Side-chain changes in a minibinder against a Flavobacteriia peptidase M15A domain protein

The starting design was a 93-residue minibinder with four helices, modelled against the Peptidase M15A C-terminal domain-containing protein from Flavobacteriia.

Target sequence: MPKKYKYFSENDFAKSKIILVPCSIKDMRPSTLERLDEAREYAGIPFKVTCGARSLEHELSKGRDGTTSHLVDHDKEILCKAVDLKLSNSSKRMIALRALLRAGFSRIGVYSWGLHVDDDENKPQNVMWYGGY

Starting binder: NYLIPASPEARARFRRNRRRIHRKLRRIERRAERVKARGPKTRRGKRLSRELGEELITVIEQMGYIVTPEQISAAREADPEDLIDAVDILQPQ

The two are predicted to dock like this:
């Protein structure tokens, strides 16, 4: 049974009628969404998810190696541990960043469009990177 | 309707032009926001939304992705919110 979150439901995951990204809230690791829910509470501003889970098939079609923290693979019991958030306003990005860190996310990618955040314990912790666009 | 690269060369060409193409995406987003604010369901609003949808398809091609008939149809029928959602998905790409 899907877990209920205070701020996130199926409609919060990025879907586009033009560009389908096959993501369901069921593809997300519950502990990652609980942490995101806490961060949202601390932030007091909406989080717009622009990317959640990505399938292995999708990653391979783009020439990637299947190591992304966004990966979902139900056959291997892998659930997505990452979200991309739209936060193009600098002040809102800072508010969100402080809240995400307070909630315990320790892996942050900073971009002009917003933030990538993950709690993937199999990767280096306490890191922040700059991706630009 | 996944984003499927047309070729490694097409993606490389996008990366050399990334700043210019991202500016086009932001322009589409701003114009879609104006249509949303000024009346998306009027004849003018629907015409502008269709024009923006066609521009978005061109940008997806310029990003080095294959464009399918389903994507073209969806873009032509998109309201401003659908267009903004698509731009938000494309920005990290």
């Amino acid at each position: 049974m899907p877990k209920k979150y205070k701020y996130f439901s199926e409609n919060d995951f990025a879907k586009s009628k033009i560009i389908l990204v096959p993501c369901s809230i069921k593809d997300m690791r519950p502990s990652t969404l609980e942490r995101l829910d806490e961060a949202r509470e601390y932030a007091g501003i909406p989080f717009k998810v622009t990317c959640g889970a990505r399938s292995l098939e999708h990653e391979l079609s783009k020439g990637r190696d299947g190591t992304t923290s966004h990966l979902v693979d139900h056959d291997k019991e892998i659930l997505c541990k990452a979200v991309d958030l739209k936060l193009s306003n600098s002040s809102k990005r800072m508010i969100a960043l402080r809240a995400l860190l307070r909630a315990g996310f320790s892996r942050i990618g900073v971009y002009s469009w917003g933030l990538h955040v993950d709690d993937d314990e199999n990767k280096p912790q306490n890191v922040m990177w700059y991706g630009g666009y | 309707n996944y984003l499927i690269p047309a070729s490694p060369e097409a993606r490389a060409r996008f990366r050399r032009n990334r700043r210019r193409i991202h500016r086009k995406l932001r322009r589409i987003e701003r114009r879609a926001e104006r249509v949303k604010a000024r009346g998306p369901k009027t004849r003018r609003g629907k015409r502008l939304s269709r024009e923006l949808g066609e521009e978005l398809i061109t940008v997806i091609e310029q990003m080095g992705y294959i464009v399918t008939p389903e994507q073209i149809s969806a873009a032509r029928e998109a309201d401003p919110e659908d267009l903004i959602d698509a731009v938000d998905i494309l920005q990290p790409q």

Binder helices 2, 3 and 4 gathered around I18 and I19 in a target loop. The binder's acidic E29, D82, D85 and D88 paired with target lysines, helix 1 lay against target Y133, and the N-terminal loop reached target P22 and H58. All structures and outcomes here were computed, not measured, with each design judged at its predicted interface.

1. With L56F applied, predicted binding was greatly reduced. L56 in helix 2 had rested against target I18, and the variant could not be placed reliably on the target. A rigid aromatic ring was probably too bulky for the space that leucine filled.

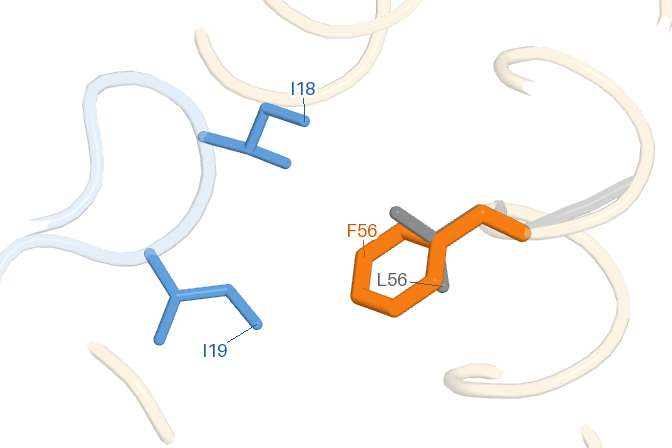
L56F laid onto the earlier design's pose, with the old side chain in gray, the new one in orange, and target I18 and I19 in blue. Throughout, dashed lines are the polar contacts of just the one model drawn; the text counts only contacts that most of the models share.

2. In this binder, D85Y reduced predicted binding. D85 in helix 4 had formed a salt bridge with target K48, and the variant's placement was uncertain. Tyrosine carries no charge to pair with that lysine, which may explain the loss.

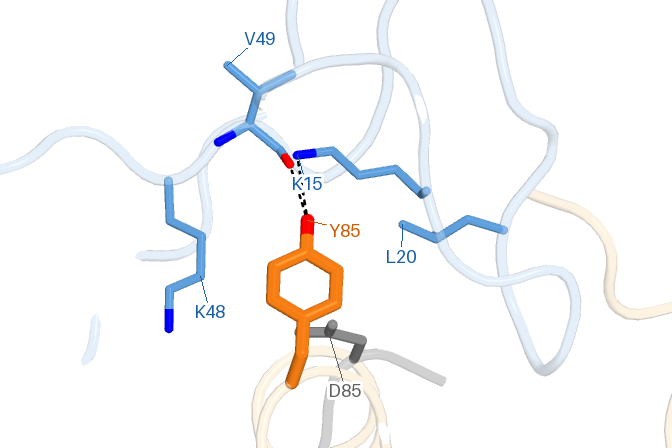
D85Y with target K15, L20, K48 and V49.

3. With Y2F and A74N, the binder was predicted to hold the target more firmly. In the N-terminal loop, F2 kept tyrosine's contacts with target P22 and H58 and added the nonpolar V21. In helix 3, N74 traded alanine's contact with target I18 for a hydrogen bond to the backbone of target K17. Binder Q71 also bonded to the target's I18 backbone. Either change could have been responsible, and both were carried forward.

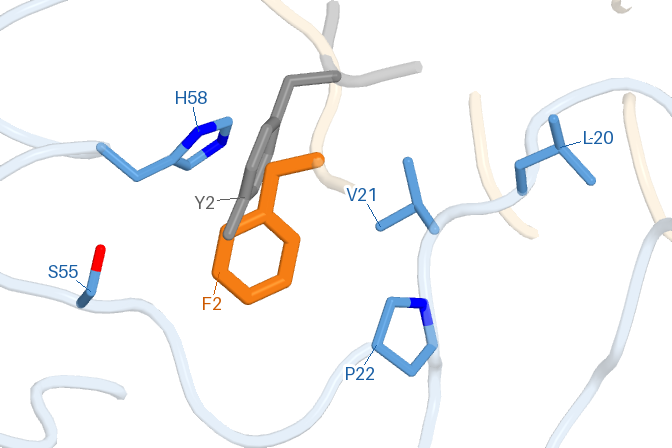
Y2F with target V21, P22 and H58.

4. With P92R applied, modelled binding fell far below that of the best design so far. P92, in the C-terminal loop, had nestled against target D84 and W113. Arginine might seem a good partner for the aspartate, but no dependable complex emerged, perhaps because the long side chain did not fit.

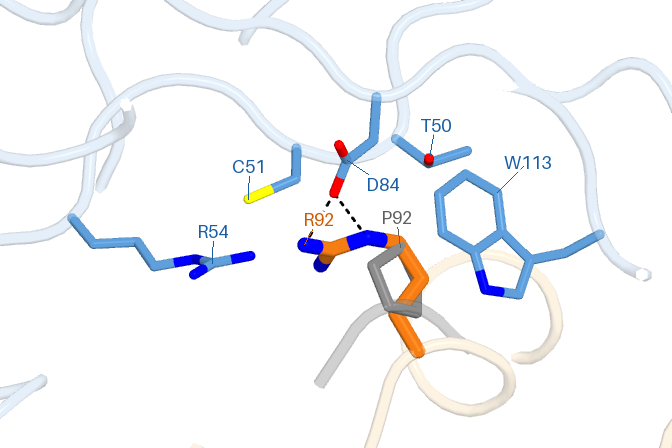
P92R with target R54, D84 and W113.

5. H22R weakened predicted binding. H22 in helix 1 had lain against target Y133, which arginine only grazed, and binder I89 shifted from target A14 and K15 to V21. Histidine's compact ring likely made the better partner for tyrosine.

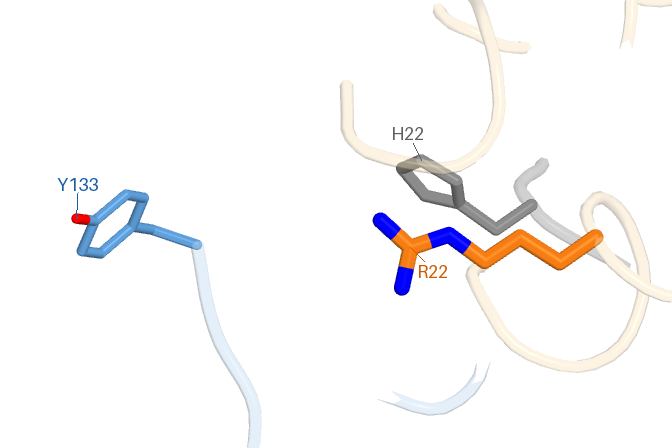
H22R beside target Y133.

6. With Q91P, the binder was expected to hold the target far less firmly. Q91 in helix 4 had leaned on target W113, and the variant had no well-defined binding mode. Proline lacks a backbone NH and may have distorted the end of the helix.

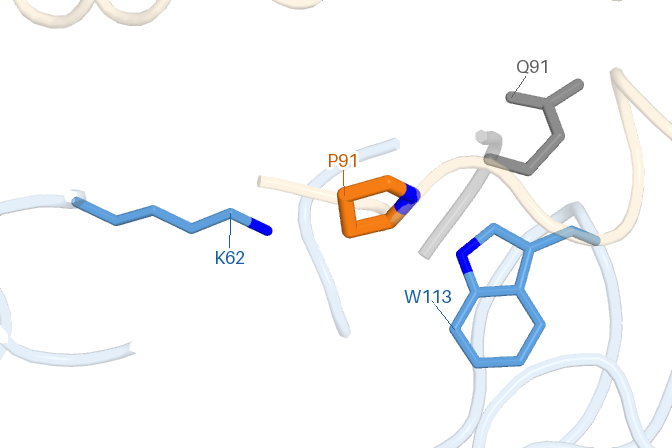
Q91P laid onto the earlier design's pose, with target K62 and W113.

7. With R18P applied, computed binding dropped sharply. R18 had lain along target Y133, and the variant could not be positioned with confidence. Besides removing that side chain, proline probably disrupted helix 1, which carried several interface residues.

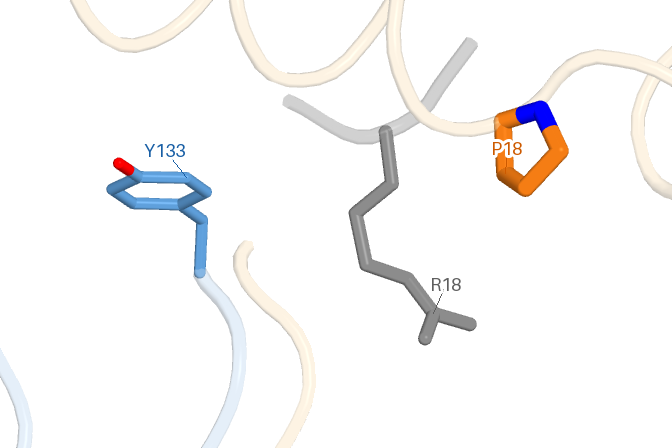
R18P beside target Y133.

8. In this binder, R11Q greatly boosted predicted binding. R11 in helix 1 had put a positive charge near target K62 and R64. Neutral glutamine stayed against K62 and hydrogen-bonded to it, plausibly turning repulsion into attraction. Binder N1 and R26 gained hydrogen bonds to target L20 and S112, respectively, although binder Y65 lost its bond to K62. The change was kept.

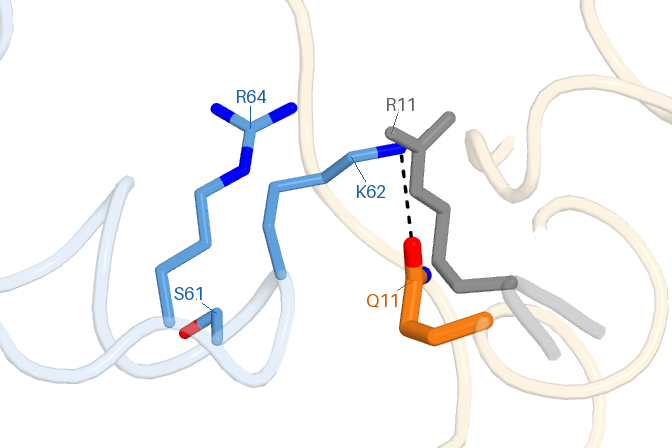
R11Q with target S61, K62 and R64.

9. With A78M, the binder's predicted hold was much weaker. This loop alanine had touched target I18, and methionine left the complex poorly defined. As at binder position 56, there seemed to be little room for extra bulk.

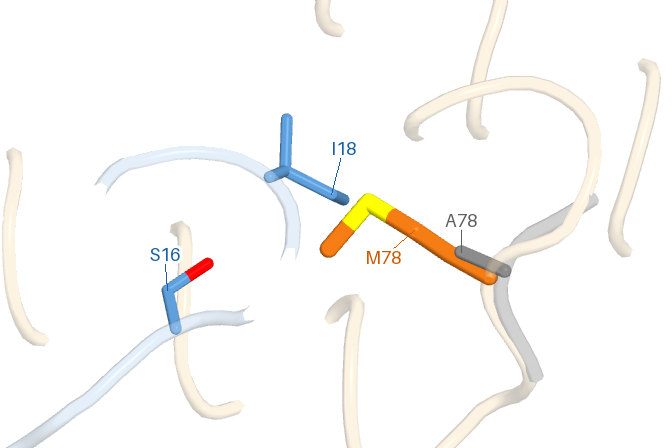
A78M laid onto the earlier design's pose, with target S16 and I18.

10. With L3W and P5K applied, binding was predicted to weaken. In the N-terminal loop, W3 met target H58 in place of leucine's partners I19 and V21, while K5 kept none of proline's contacts with target H58, S61 and K62. The backbone bond from binder N1 to target L20 also went. Tryptophan's size, lysine's charge or both could have been the cause.

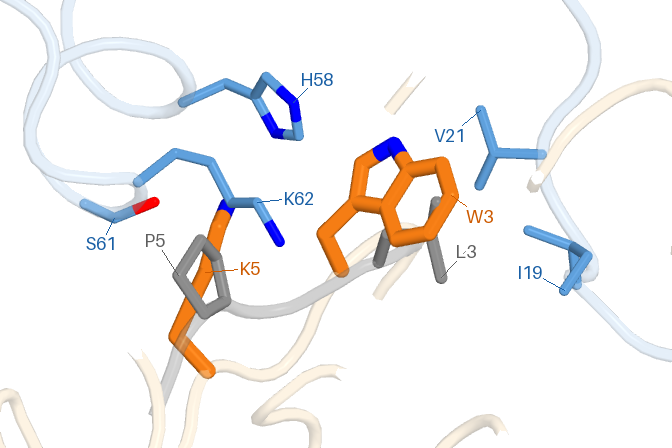
L3W and P5K with target I19, V21, H58, S61 and K62.

11. Q71M improved modelled binding. Q71 in helix 3 had only brushed target I18 in the best design so far, whereas methionine settled against target I19, where a flexible nonpolar chain was presumably a better match. Binder L3 gained a backbone hydrogen bond with target L20 and binder Y65 regained its bond to target K62, though some other contacts were lost. This change was carried forward.

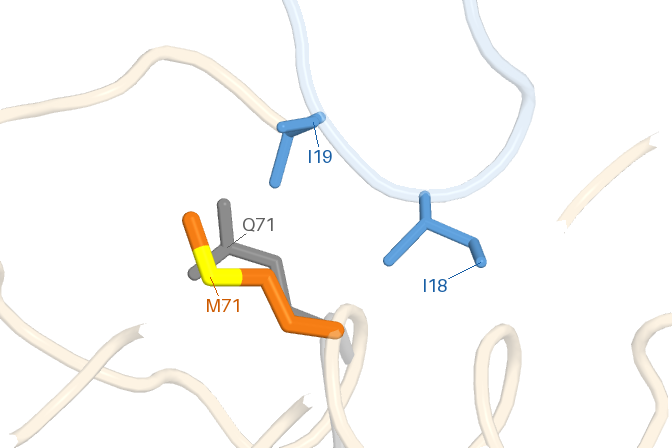
Q71M with target I18 and I19.

12. With E29K, the binder was predicted to grip the target far less firmly. E29 in helix 1 had made a salt bridge with target K86, and the variant gave no trustworthy placement. Reversing the charge would be expected to set two lysines against each other.

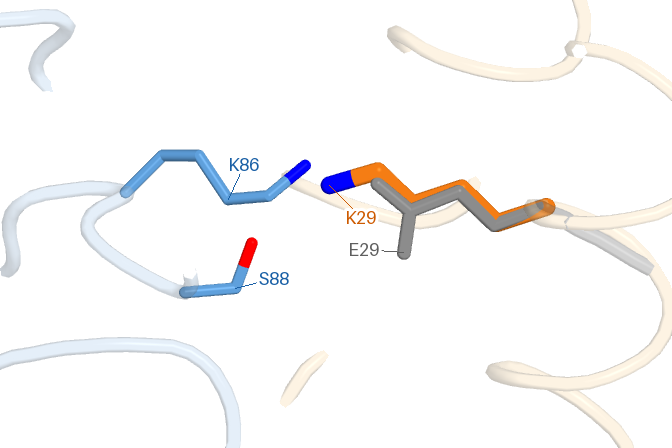
E29K laid onto the earlier design's pose, with target K86 and S88.

13. With D88W applied, predicted binding fell steeply. D88 in helix 4 had touched target T50 and formed salt bridges with target K48 and K86. The variant's position was unresolved, but tryptophan likely both removed the charge pairing and crowded the site.

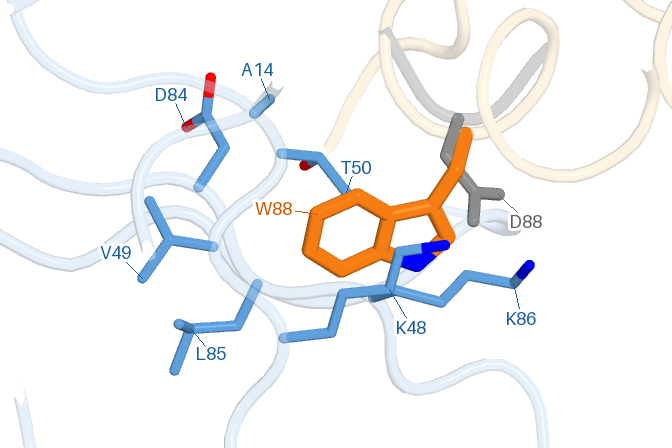
D88W laid onto the earlier design's pose, with target K48, T50 and K86.

14. In this binder, P5W greatly reduced computed binding. The loop proline had contacted target S61 and K62, while tryptophan reached only K62. Hydrogen bonds from binder L3 to target L20 and from binder Q11 to target K62 disappeared despite gains elsewhere. Proline may have held the N-terminal loop in a useful shape.

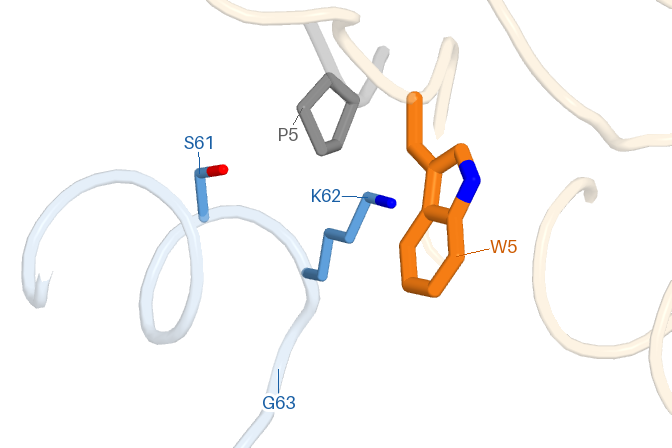
P5W with target S61, K62 and G63.

15. With A86S, the modelled binder held the target much less firmly. A86 in helix 4 had sat against target I18 and I19. Serine kept I19 and hydrogen-bonded to target S16, but lost I18, and binder N1 and L3 lost their backbone bonds with target L20. The new bond apparently did not repay the cost of a hydroxyl in a nonpolar patch.

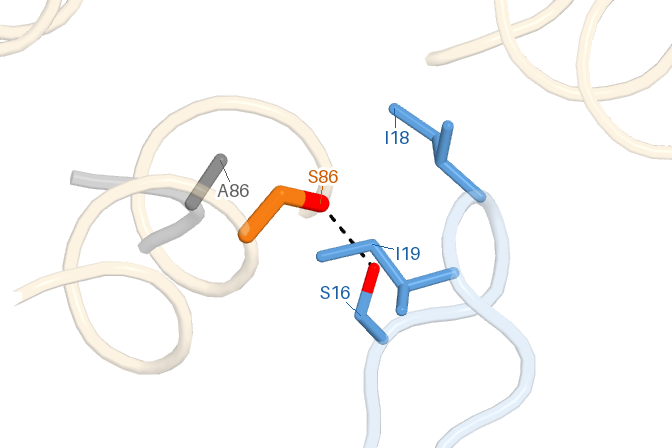
A86S with target S16, I18 and I19.

16. With R18G applied, predicted binding was reduced. Glycine removed a positive charge near target R64, but also gave up the contact with target Y133. That loss, or glycine's tendency to loosen a helix, probably outweighed any relief from repulsion. Both ideas also fit the result with proline here.

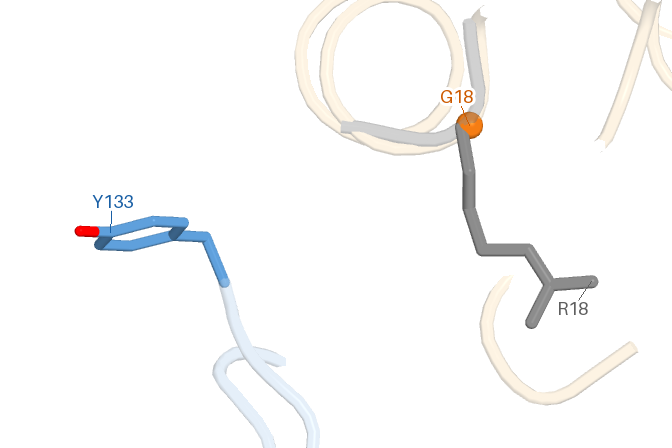
R18G beside target Y133.

17. P92N lowered predicted binding. Asparagine kept the loop's contacts with target D84 and W113, lost target C51, and added hydrogen bonds to target T50 and R54. Binder R26 lost its bond to target S112. The contacts alone did not clearly explain the result, but since arginine also fared poorly here, proline's constrained shape may have mattered.

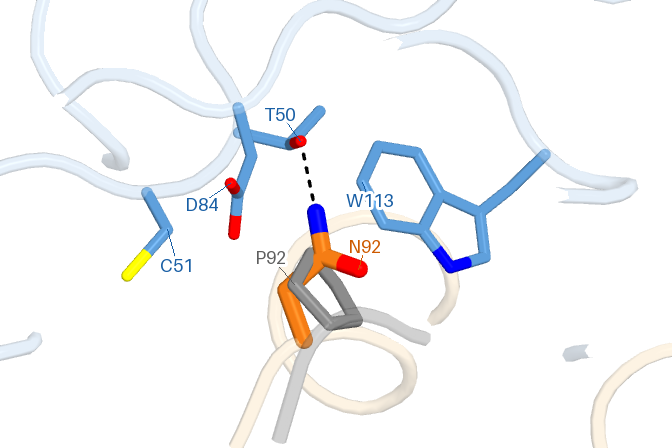
P92N with target T50, C51, D84 and W113.

The best design overall came from variant 11 and carried Y2F, R11Q, Q71M and A74N. It was predicted to bind far better than the start, with a confidently modelled interface.

Final binder: NFLIPASPEAQARFRRNRRRIHRKLRRIERRAERVKARGPKTRRGKRLSRELGEELITVIEQMGYIVTPEMISNAREADPEDLIDAVDILQPQ

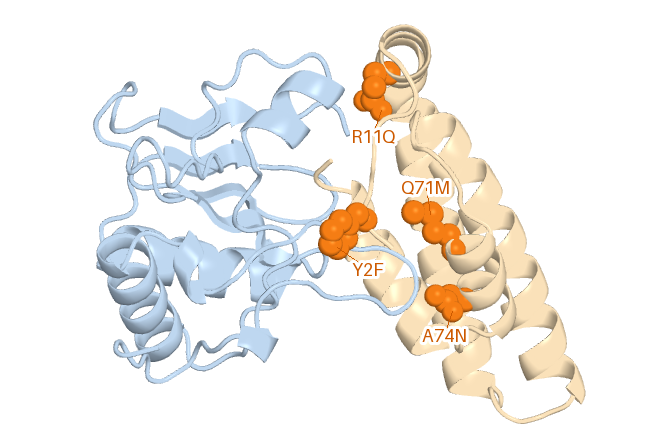
The final complex, with the target in pale blue, the binder in pale orange, and the side chains from Y2F, R11Q, Q71M and A74N as orange spheres.

The predictions favored a closely fitting nonpolar surface around target I18 and I19, with leucine at binder position 56, methionine at 71 and alanine at 78 and 86. Along the same target loop, binder N1 and L3 made backbone bonds with target L20, and binder F2 and N74 were favored as a pair. Target K48 and K86 called for acidic partners at binder positions 29, 85 and 88, while neutral, polar glutamine at 11 suited target K62. Binder R18 and H22 covered target Y133, and binder Q91 and P92 covered target W113.

The predictions argued against extra bulk at binder positions 56 and 78, a hydroxyl at 86, positive charge at 11 or 29, and aromatics in place of the acids at 85 and 88. They also favored keeping the loop prolines at 5 and 92 while avoiding helix-breaking residues at 18 and 91. An added hydrogen bond was not enough by itself to improve predicted binding.